# Nanobody design against UPF0248 protein B7L68_05985

The target is UPF0248 protein B7L68_05985 from Thermoproteus: MGHTPRSSGRSSARGRLLRPDAGTSVNPIRGILNKLRWTGQRGSIVYVNRGSPGDLAEISTEELAEIGHGGFTTKSGAYIPYHRVVEIRDGEGKVLLKRRR

Starting nanobody, numbered sequentially: QVKLEESGGGLVQAGGSLRLSCAASERIFSYYAMAWFRQAPGAEREFVAVIFRLSGYTYYADSVKGRFTISRDNAKVTVYLQMNNLKREDTAVYFCAVLRGVTSVISPESYDYWGQGTQVTVSS

Folding the sequences together gives this model.
């Protein structure tokens, strides 16, 4: 059931047929990462690298490129959604975020 | 040339403990994680535990969680594996490995340097 051809200037004119979910919500991780970058701290981020919980990776916050609404990109070009982040520490090693599982 | 040397293996009765050590022959300035893998006779090499360089975050295979503890010496490239409550199925050659790239920590193919292995044998 296709709808609306959005071939001209785009607005959210699709009205209220939206689902109850608000799409990508602002994640507190975005604030944490922006603060680390703004303060110049060398923090660490541990995240699930793929769809498997055991496929973990770690980067320094110096590797951050873009800190977006739903995730961040790295200088190597990877995009990491915030829901994959399991731990963030600041430059002194203090845990700023830690997820269960 | 970087060489990894494991030590601390041996024969131990079930329920006993061993502590493995792994040291690099020279400093490695650029690495992401150190890990332990093991290989039983006739089996594939399997992930045991990993510790990340920056944060010290640790992760364990389910089969050893709660019994094994990975740790490191912050001053040098050295990793330890404390193995408690050892079981017959823990019998294997244990290998230390170093990961230099940001990639999968549970996949042996990701690791750049490997030790020669140390035998752990758990008797009934």
């Amino acid at each position: 059931m296709g709808h609306t051809p959005r071939s001209s200037g785009r607005s959210s004119a699709r009205g209220r047929l939206l689902r109850p979910d608000a799409g990508t919500s602002v994640n507190p991780i975005r604030g944490i990462l922006n603060k680390l970058r703004w303060t110049g701290q060398r923090g660490s981020i541990v995240y699930v690298n793929r769809g498997s919980p055991g496929d973990l990776a770690e980067i320094s916050t110096e590797e951050l490129a873009e800190i977006g609404h739903g995730g961040f990109t790295t200088k190597s070009g990877a995009y990491i959604p915030y829901h994959r982040v399991v731990e963030i520490r600041d430059g002194e090693g203090k845990v700023l975020l830690k997820r269960r599982r | 040339q970087v060489k990894l040397e494991e030590s601390g293996g041996g024969l131990v009765q079930a329920g006993g403990s061993l502590r493995l050590s792994c040291a690099a022959s020279e400093r490695i300035f650029s690495y992401y994680a150190m890990a332990w893998f093991r290989q039983a006779p006739g089996a594939e090499r399997e992930f045991v535990a990993v510790i990340f360089r920056l944060s010290g975050y640790t992760y364990y295979a389910d089969s050893v969680k709660g019994r094994f503890t990975i740790s490191r010496d912050n001053a040098k490239v050295t990793v330890y594996l404390q193995m408690n409550n050892l079981k017959r199925e823990d019998t294997a050659v244990y290998f230390c490995a170093v990961l230099r790239g940001v990639t999968s920590v549970i996949s042996p193919e990701s690791y750049d340097y490997w030790g020669q292995g140390t035998q752990v044998t758990v008797s009934s």

All structures and outcomes here come from a computer model, and none is measured in the lab.

## 1. L54R and T103S

With L54R in CDR2 and T103S in CDR3, predicted affinity falls far below that of the starting design. The binder's Leu54 rests against target Ser44, Glu58 and Ser60, and its backbone hydrogen-bonds to Glu58. Arginine keeps the packing, but loses the bond and brings a positive charge near target Arg42. Ser103 loses threonine's faint contacts. Charge repulsion may contribute, though neither mutation is tested alone.

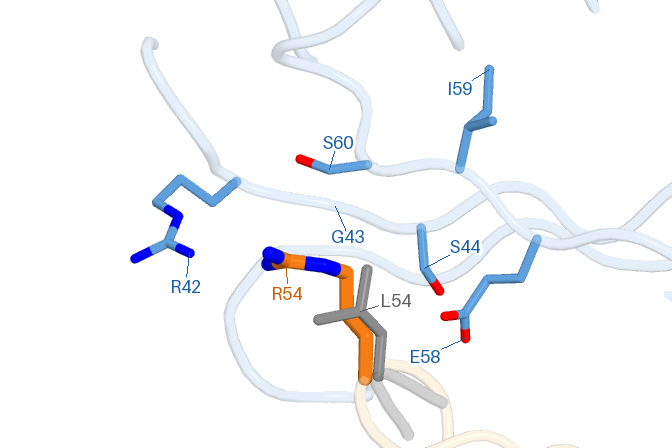
L54R, with the old side chain in gray, the new one in orange, and target residues including Arg42, Ser44, Glu58 and Ser60 in blue. Each close-up shows one of several predicted models, with close polar atoms joined by dashes; the discussion ignores those that don't recur across predictions.

## 2. I28T

I28T, in CDR1, is predicted to weaken binding. Neither isoleucine nor threonine makes lasting contact with the target, so the contacts do not explain the loss.

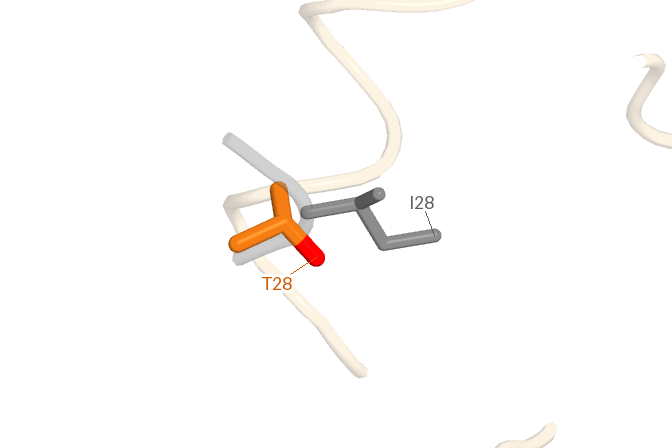
I28T, with no target residue near enough to draw.

## 3. S55L and Y59N

The candidate with S55L and Y59N, both in CDR2, is much less likely to bind, by the model. In the running best, Ser55 hydrogen-bonds to target Glu58 through both side chain and backbone, while Tyr59 lies against target Gly54 and Leu56. The mutations remove serine's hydroxyl and tyrosine's ring. The model cannot place this candidate reliably, so its new contacts are unknown.

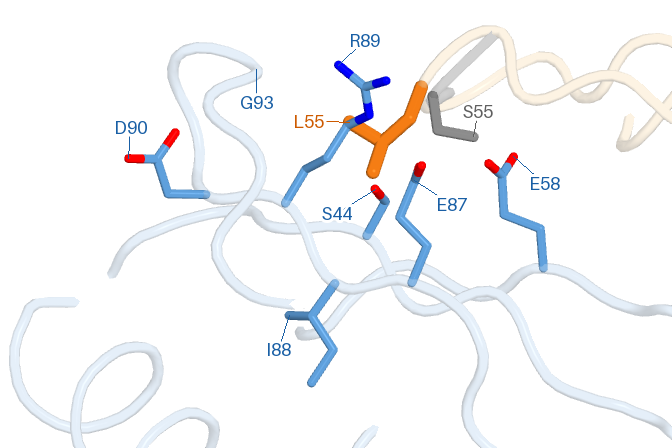
S55L, overlaid on the earlier pose, near target Ser44, Glu58, Glu87 and Arg89.

## 4. S55D and Y59S

S55D with Y59S is expected to give a far weaker binder, and no dependable pose emerges. Aspartate would put a negative charge beside target Glu58, serine's former partner, and Ser59 would cover less of target Leu56 than tyrosine does. Either could account for the loss.

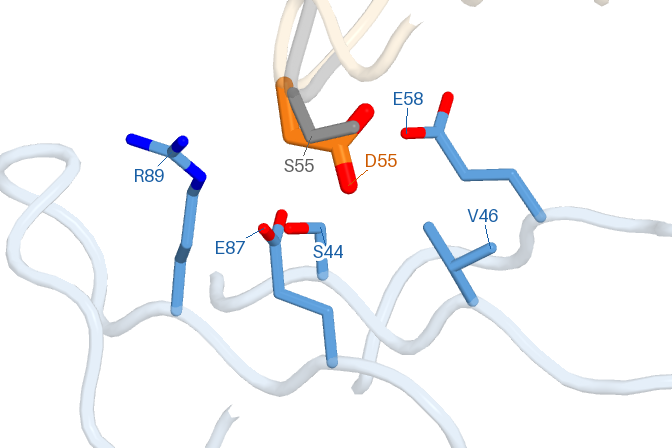
S55D, overlaid on the earlier pose, near target Val46, Glu58 and Glu87.

## 5. L54W and Y57N

Combining L54W and Y57N lowers predicted affinity sharply and leaves the binding mode uncertain. The binder's Tyr57 covers a largely nonpolar patch on the target's strands, made of Val46, Leu56, Val86 and Glu87. Asparagine is probably too small and polar to replace it, and tryptophan may crowd the site that Leu54 occupies.

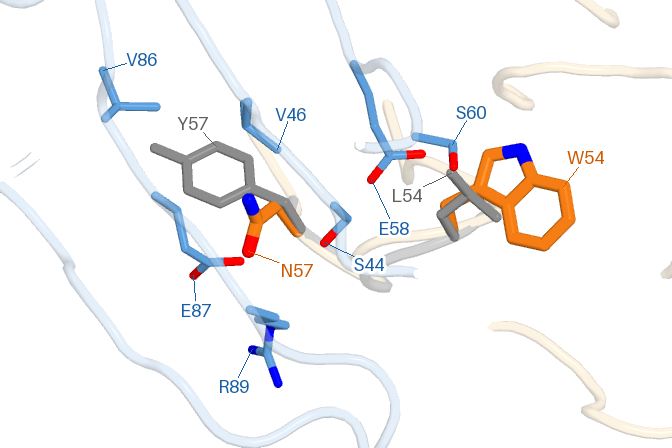
L54W and Y57N, overlaid on the earlier pose, near target Ser44, Val46, Glu58 and Val86.

## 6. R53I and Y59F

R53I and Y59F together are predicted to weaken binding greatly. The binder's Arg53 only grazes target Glu58, and Phe59 retains the ring that meets target Gly54 and Leu56, yet the model finds no convincing pose. The lost charge or the lost hydroxyl may matter, but the contacts offer no clear explanation.

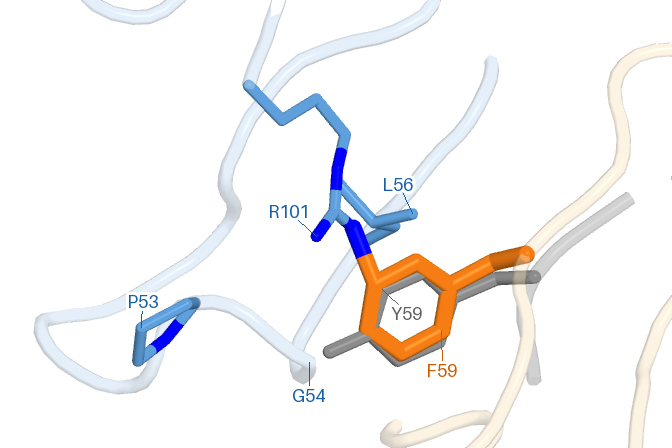
Y59F beside target Pro53, Gly54, Leu56 and Arg101.

## 7. L54D and I106Q

By the model, L54D with I106Q makes binding far less likely. The candidate has no reliable placement. Aspartate would replace leucine's packing with a like charge next to target Glu58, while glutamine would put a polar group where CDR3's Ile106 meets target Gly54. Both are plausible costs.

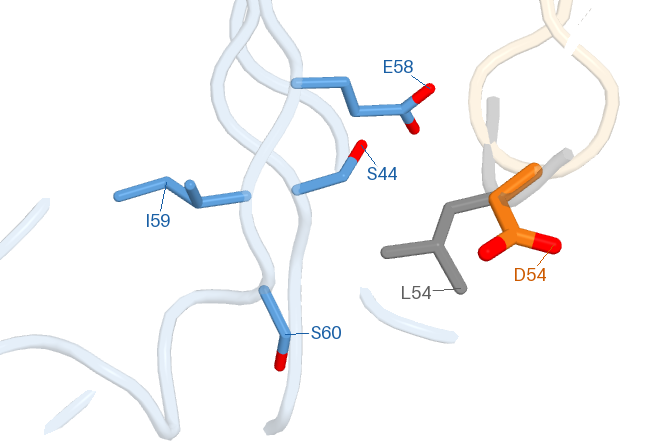
L54D beside target Ser44, Glu58, Ile59 and Ser60.

## 8. F52H and V102K

Predicted affinity drops steeply with F52H and V102K. In the running best, Phe52 lies along target Leu56, Ala57 and Glu58, and Val102 touches target Ile59. The new pose is unresolved, but polar or charged side chains probably suit these hydrophobic contacts poorly.

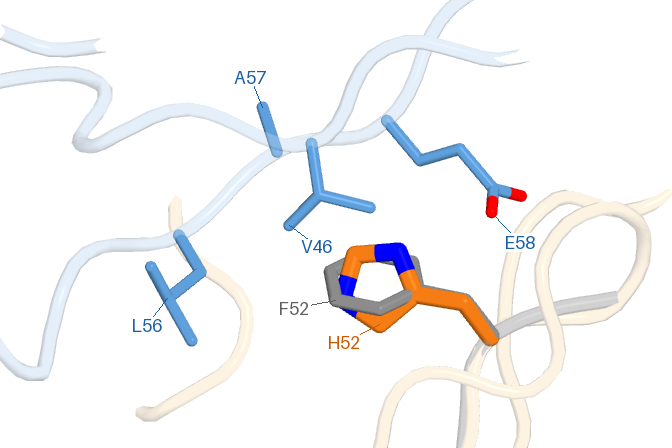
F52H, overlaid on the earlier pose, near target Val46, Leu56, Ala57 and Glu58.

## 9. G101K

G101K leaves predicted affinity about the same. This CDR3 position has no persistent target contact as either glycine or lysine, which may be why it tolerates the change. The starting design remains the running best.

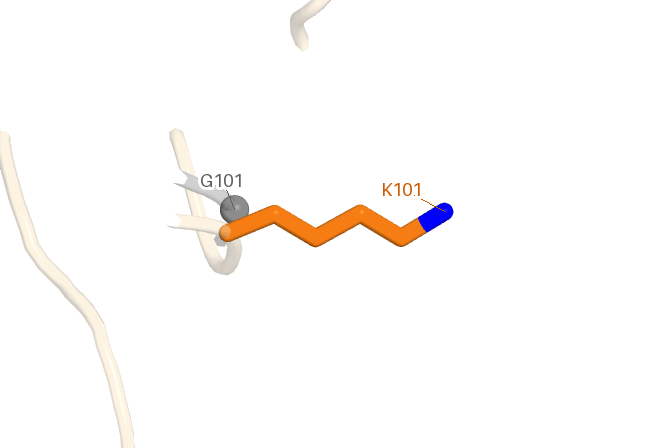
G101K, with no target residue within drawing range.

## 10. S55I

S55I alone is expected to make a much weaker binder, and the model no longer settles on a pose. Isoleucine cannot reproduce serine's side-chain hydrogen bond to target Glu58, and its branched bulk may not fit. Since this mutation stands alone, it suggests that replacing Ser55 also hurts candidates 3 and 4.

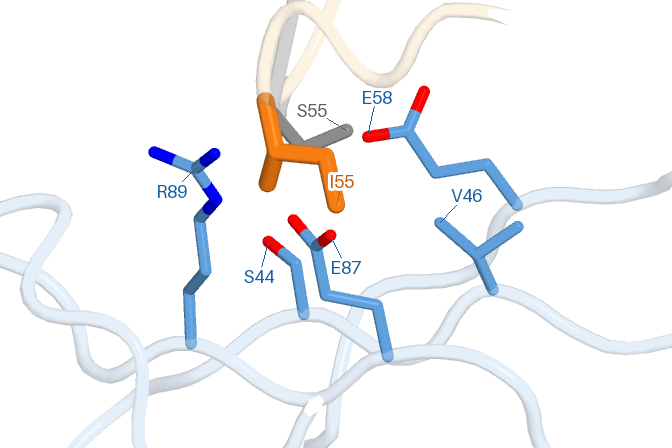
S55I among target Ser44, Val46, Glu58, Glu87 and Arg89.

## 11. T103G and S104G

T103G and S104G are predicted to strengthen binding, and both enter the running best. Like the threonine before it, Gly103 only brushes target Asn49, Leu56 and Ala57. Gly104 gives up serine's hydrogen bond to target Asp55 and makes only light contact. Elsewhere, the binder's Tyr32 gains packing against target Glu58 and a hydrogen bond to target Glu63. The flexible glycine pair may let the loops settle more favorably, though their separate effects are unknown.

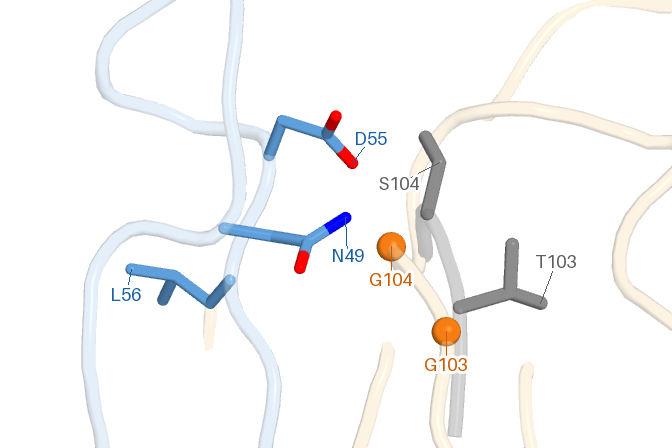
T103G and S104G beside target Asn49, Asp55 and Leu56.

## 12. F52K and R53N

Adding F52K and R53N to the new running best sends predicted affinity far down, with no trustworthy pose. Before the change, Phe52 contacts target Val46 as well as Leu56, Ala57 and Glu58, whereas Arg53 hardly reaches Glu58. Trading the ring for a charge on this patch could be costly, but R53N may contribute too.

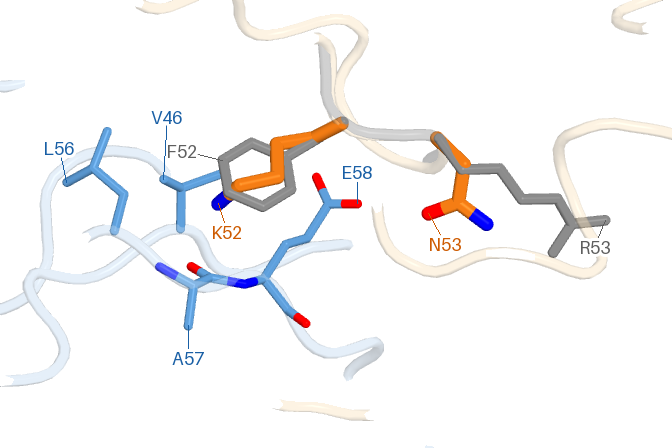
F52K and R53N, overlaid on the earlier pose, near target Val46, Leu56, Ala57 and Glu58.

## 13. Y32F

With Y32F in CDR1, the nanobody is less likely to bind, by the model. Tyr32 sits against target Glu58, Ile59 and Glu63 and hydrogen-bonds to Glu63. Phenylalanine keeps only a glancing contact with Glu58, which suggests that the hydroxyl holds the ring against this acidic surface.

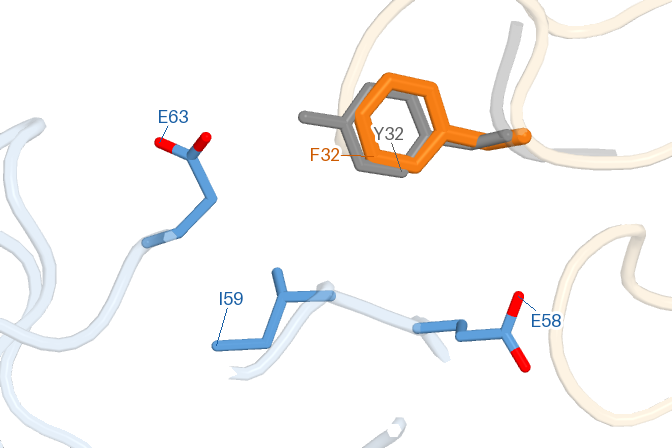
Y32F beside target Glu58, Ile59 and Glu63.

## 14. Y32N

Predicted affinity rises with Y32N, which is carried forward. Asparagine also loses the bond to target Glu63 and only skims Glu58, so that bond is evidently dispensable. Meanwhile, the backbone of the binder's Gly104 gains a hydrogen bond to target Asp55. A small polar residue may suit these acidic surroundings better than a ring, especially one with no hydroxyl.

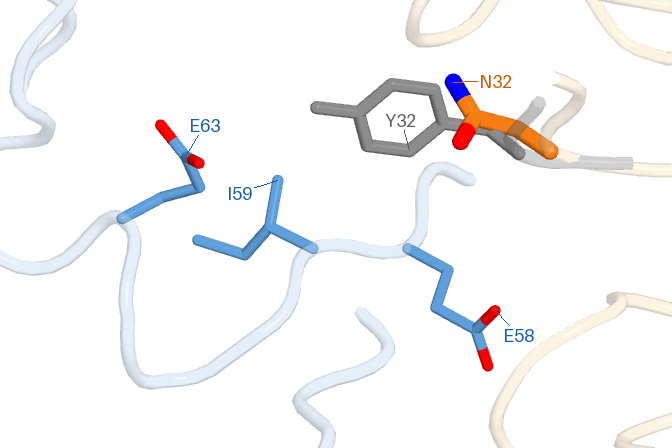
Y32N beside target Glu58, Ile59 and Glu63.

## 15. Y59L and G101K

The candidate adding Y59L and G101K is expected to be a stronger binder and becomes the running best. Leu59 loses tyrosine's contact with target Gly54 but keeps hydrophobic packing against target Leu56. Lys101, like glycine, has no stable target contact. The neutral result of G101K in candidate 9 hints that leucine is responsible, but that test uses a different background, so the credit is uncertain.

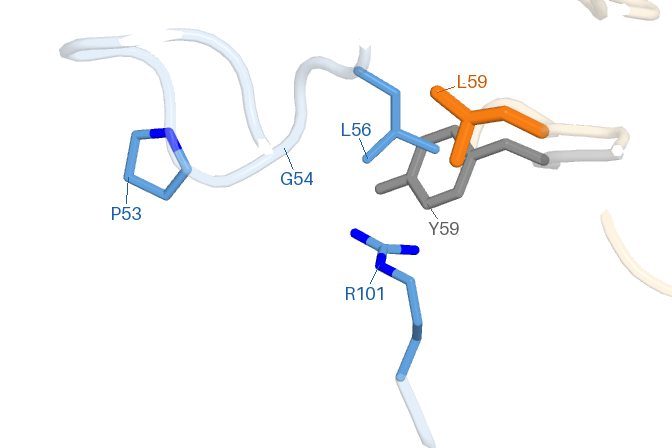
Y59L beside target Pro53, Gly54, Leu56 and Arg101.

## 16. S55L

On its own, S55L is predicted to weaken binding severely, leaving no credible pose. Leucine removes the hydroxyl that bonds to target Glu58 and adds bulk. Together with the isoleucine and aspartate candidates, this suggests a site suited to a small, uncharged hydrogen-bond donor.

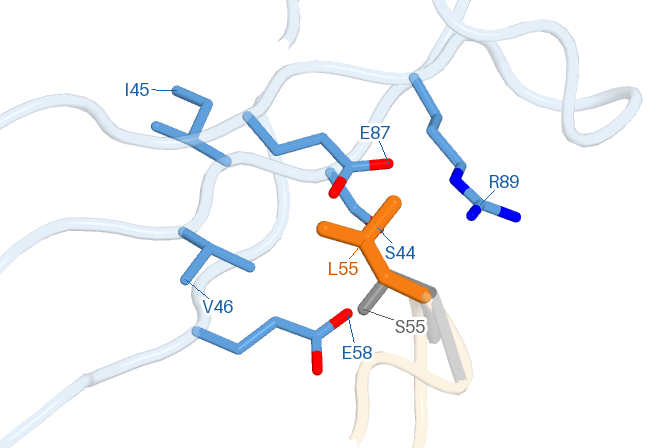
S55L among target Ser44, Val46, Glu58, Glu87 and Arg89.

## 17. F52Y and L54N

F52Y with L54N makes binding much less likely, by the model, and the complex cannot be placed with confidence. Tyrosine would add a hydroxyl near target Val46 and Leu56, and asparagine would remove leucine's nonpolar surface from target Ser44, Glu58 and Ser60. Either or both may be at fault.

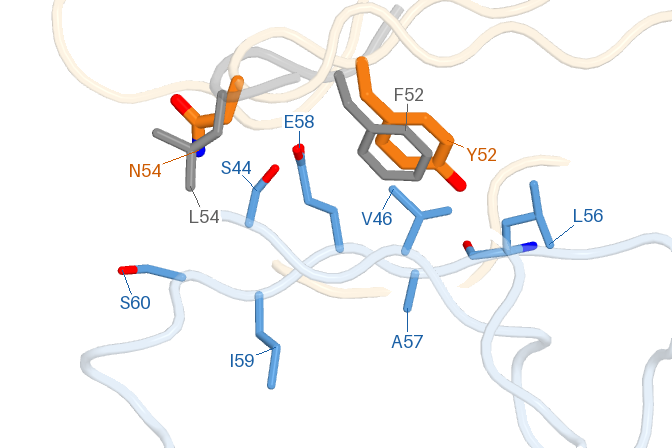
F52Y and L54N, overlaid on the earlier pose, near target Ser44, Val46, Leu56, Glu58 and Ser60.

## The final design

Candidate 15 is the overall best, carrying Y32N, Y59L, G101K, T103G and S104G: QVKLEESGGGLVQAGGSLRLSCAASERIFSYNAMAWFRQAPGAEREFVAVIFRLSGYTLYADSVKGRFTISRDNAKVTVYLQMNNLKREDTAVYFCAVLRKVGGVISPESYDYWGQGTQVTVSS

It is expected to be a far stronger binder than the starting design, and its interface is modelled with confidence.

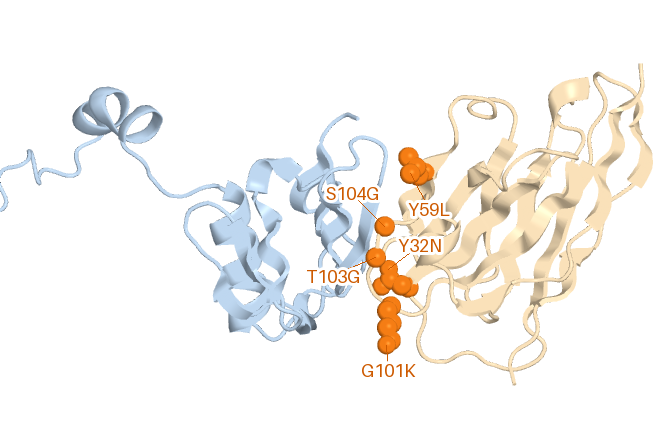
The final complex, with the target in pale blue, the binder in pale orange and side chains that differ from the start as orange spheres.

## What this target wants from a binder

The predictions favor keeping the core of CDR2 against the target's strands. Phe52 and Tyr57 supply aromatic cover for target Val46 and Leu56, with Tyr57 extending to Val86 and Glu87. Nonpolar Leu54 packs beside target Glu58 and bonds to it through the backbone, while Ser55 adds a small hydroxyl donor. The evidence is firmest for Ser55, since the others change only in paired mutations.

Around that core, the model favors aliphatic side chains, with Leu59 on target Leu56, Val102 on target Ile59 and Ile106 on target Asp55. It prefers a glycine pair at binder positions 103 and 104. In the final complex, the neighboring Val105 and Ile106 hydrogen-bond through their backbones to target Asp55, and Val105 also pairs with the backbone of target Leu56. At binder position 32, small, polar asparagine does best and ends up bonded to the backbone of target Glu58.

The predictions argue against bulky hydrophobic residues at binder position 55, phenylalanine at 32 and threonine at 28. Less directly, they disfavor acidic side chains near target Glu58, added positive charge near target Arg42, and more polar replacements for the binder's Phe52, Leu54 and Tyr57.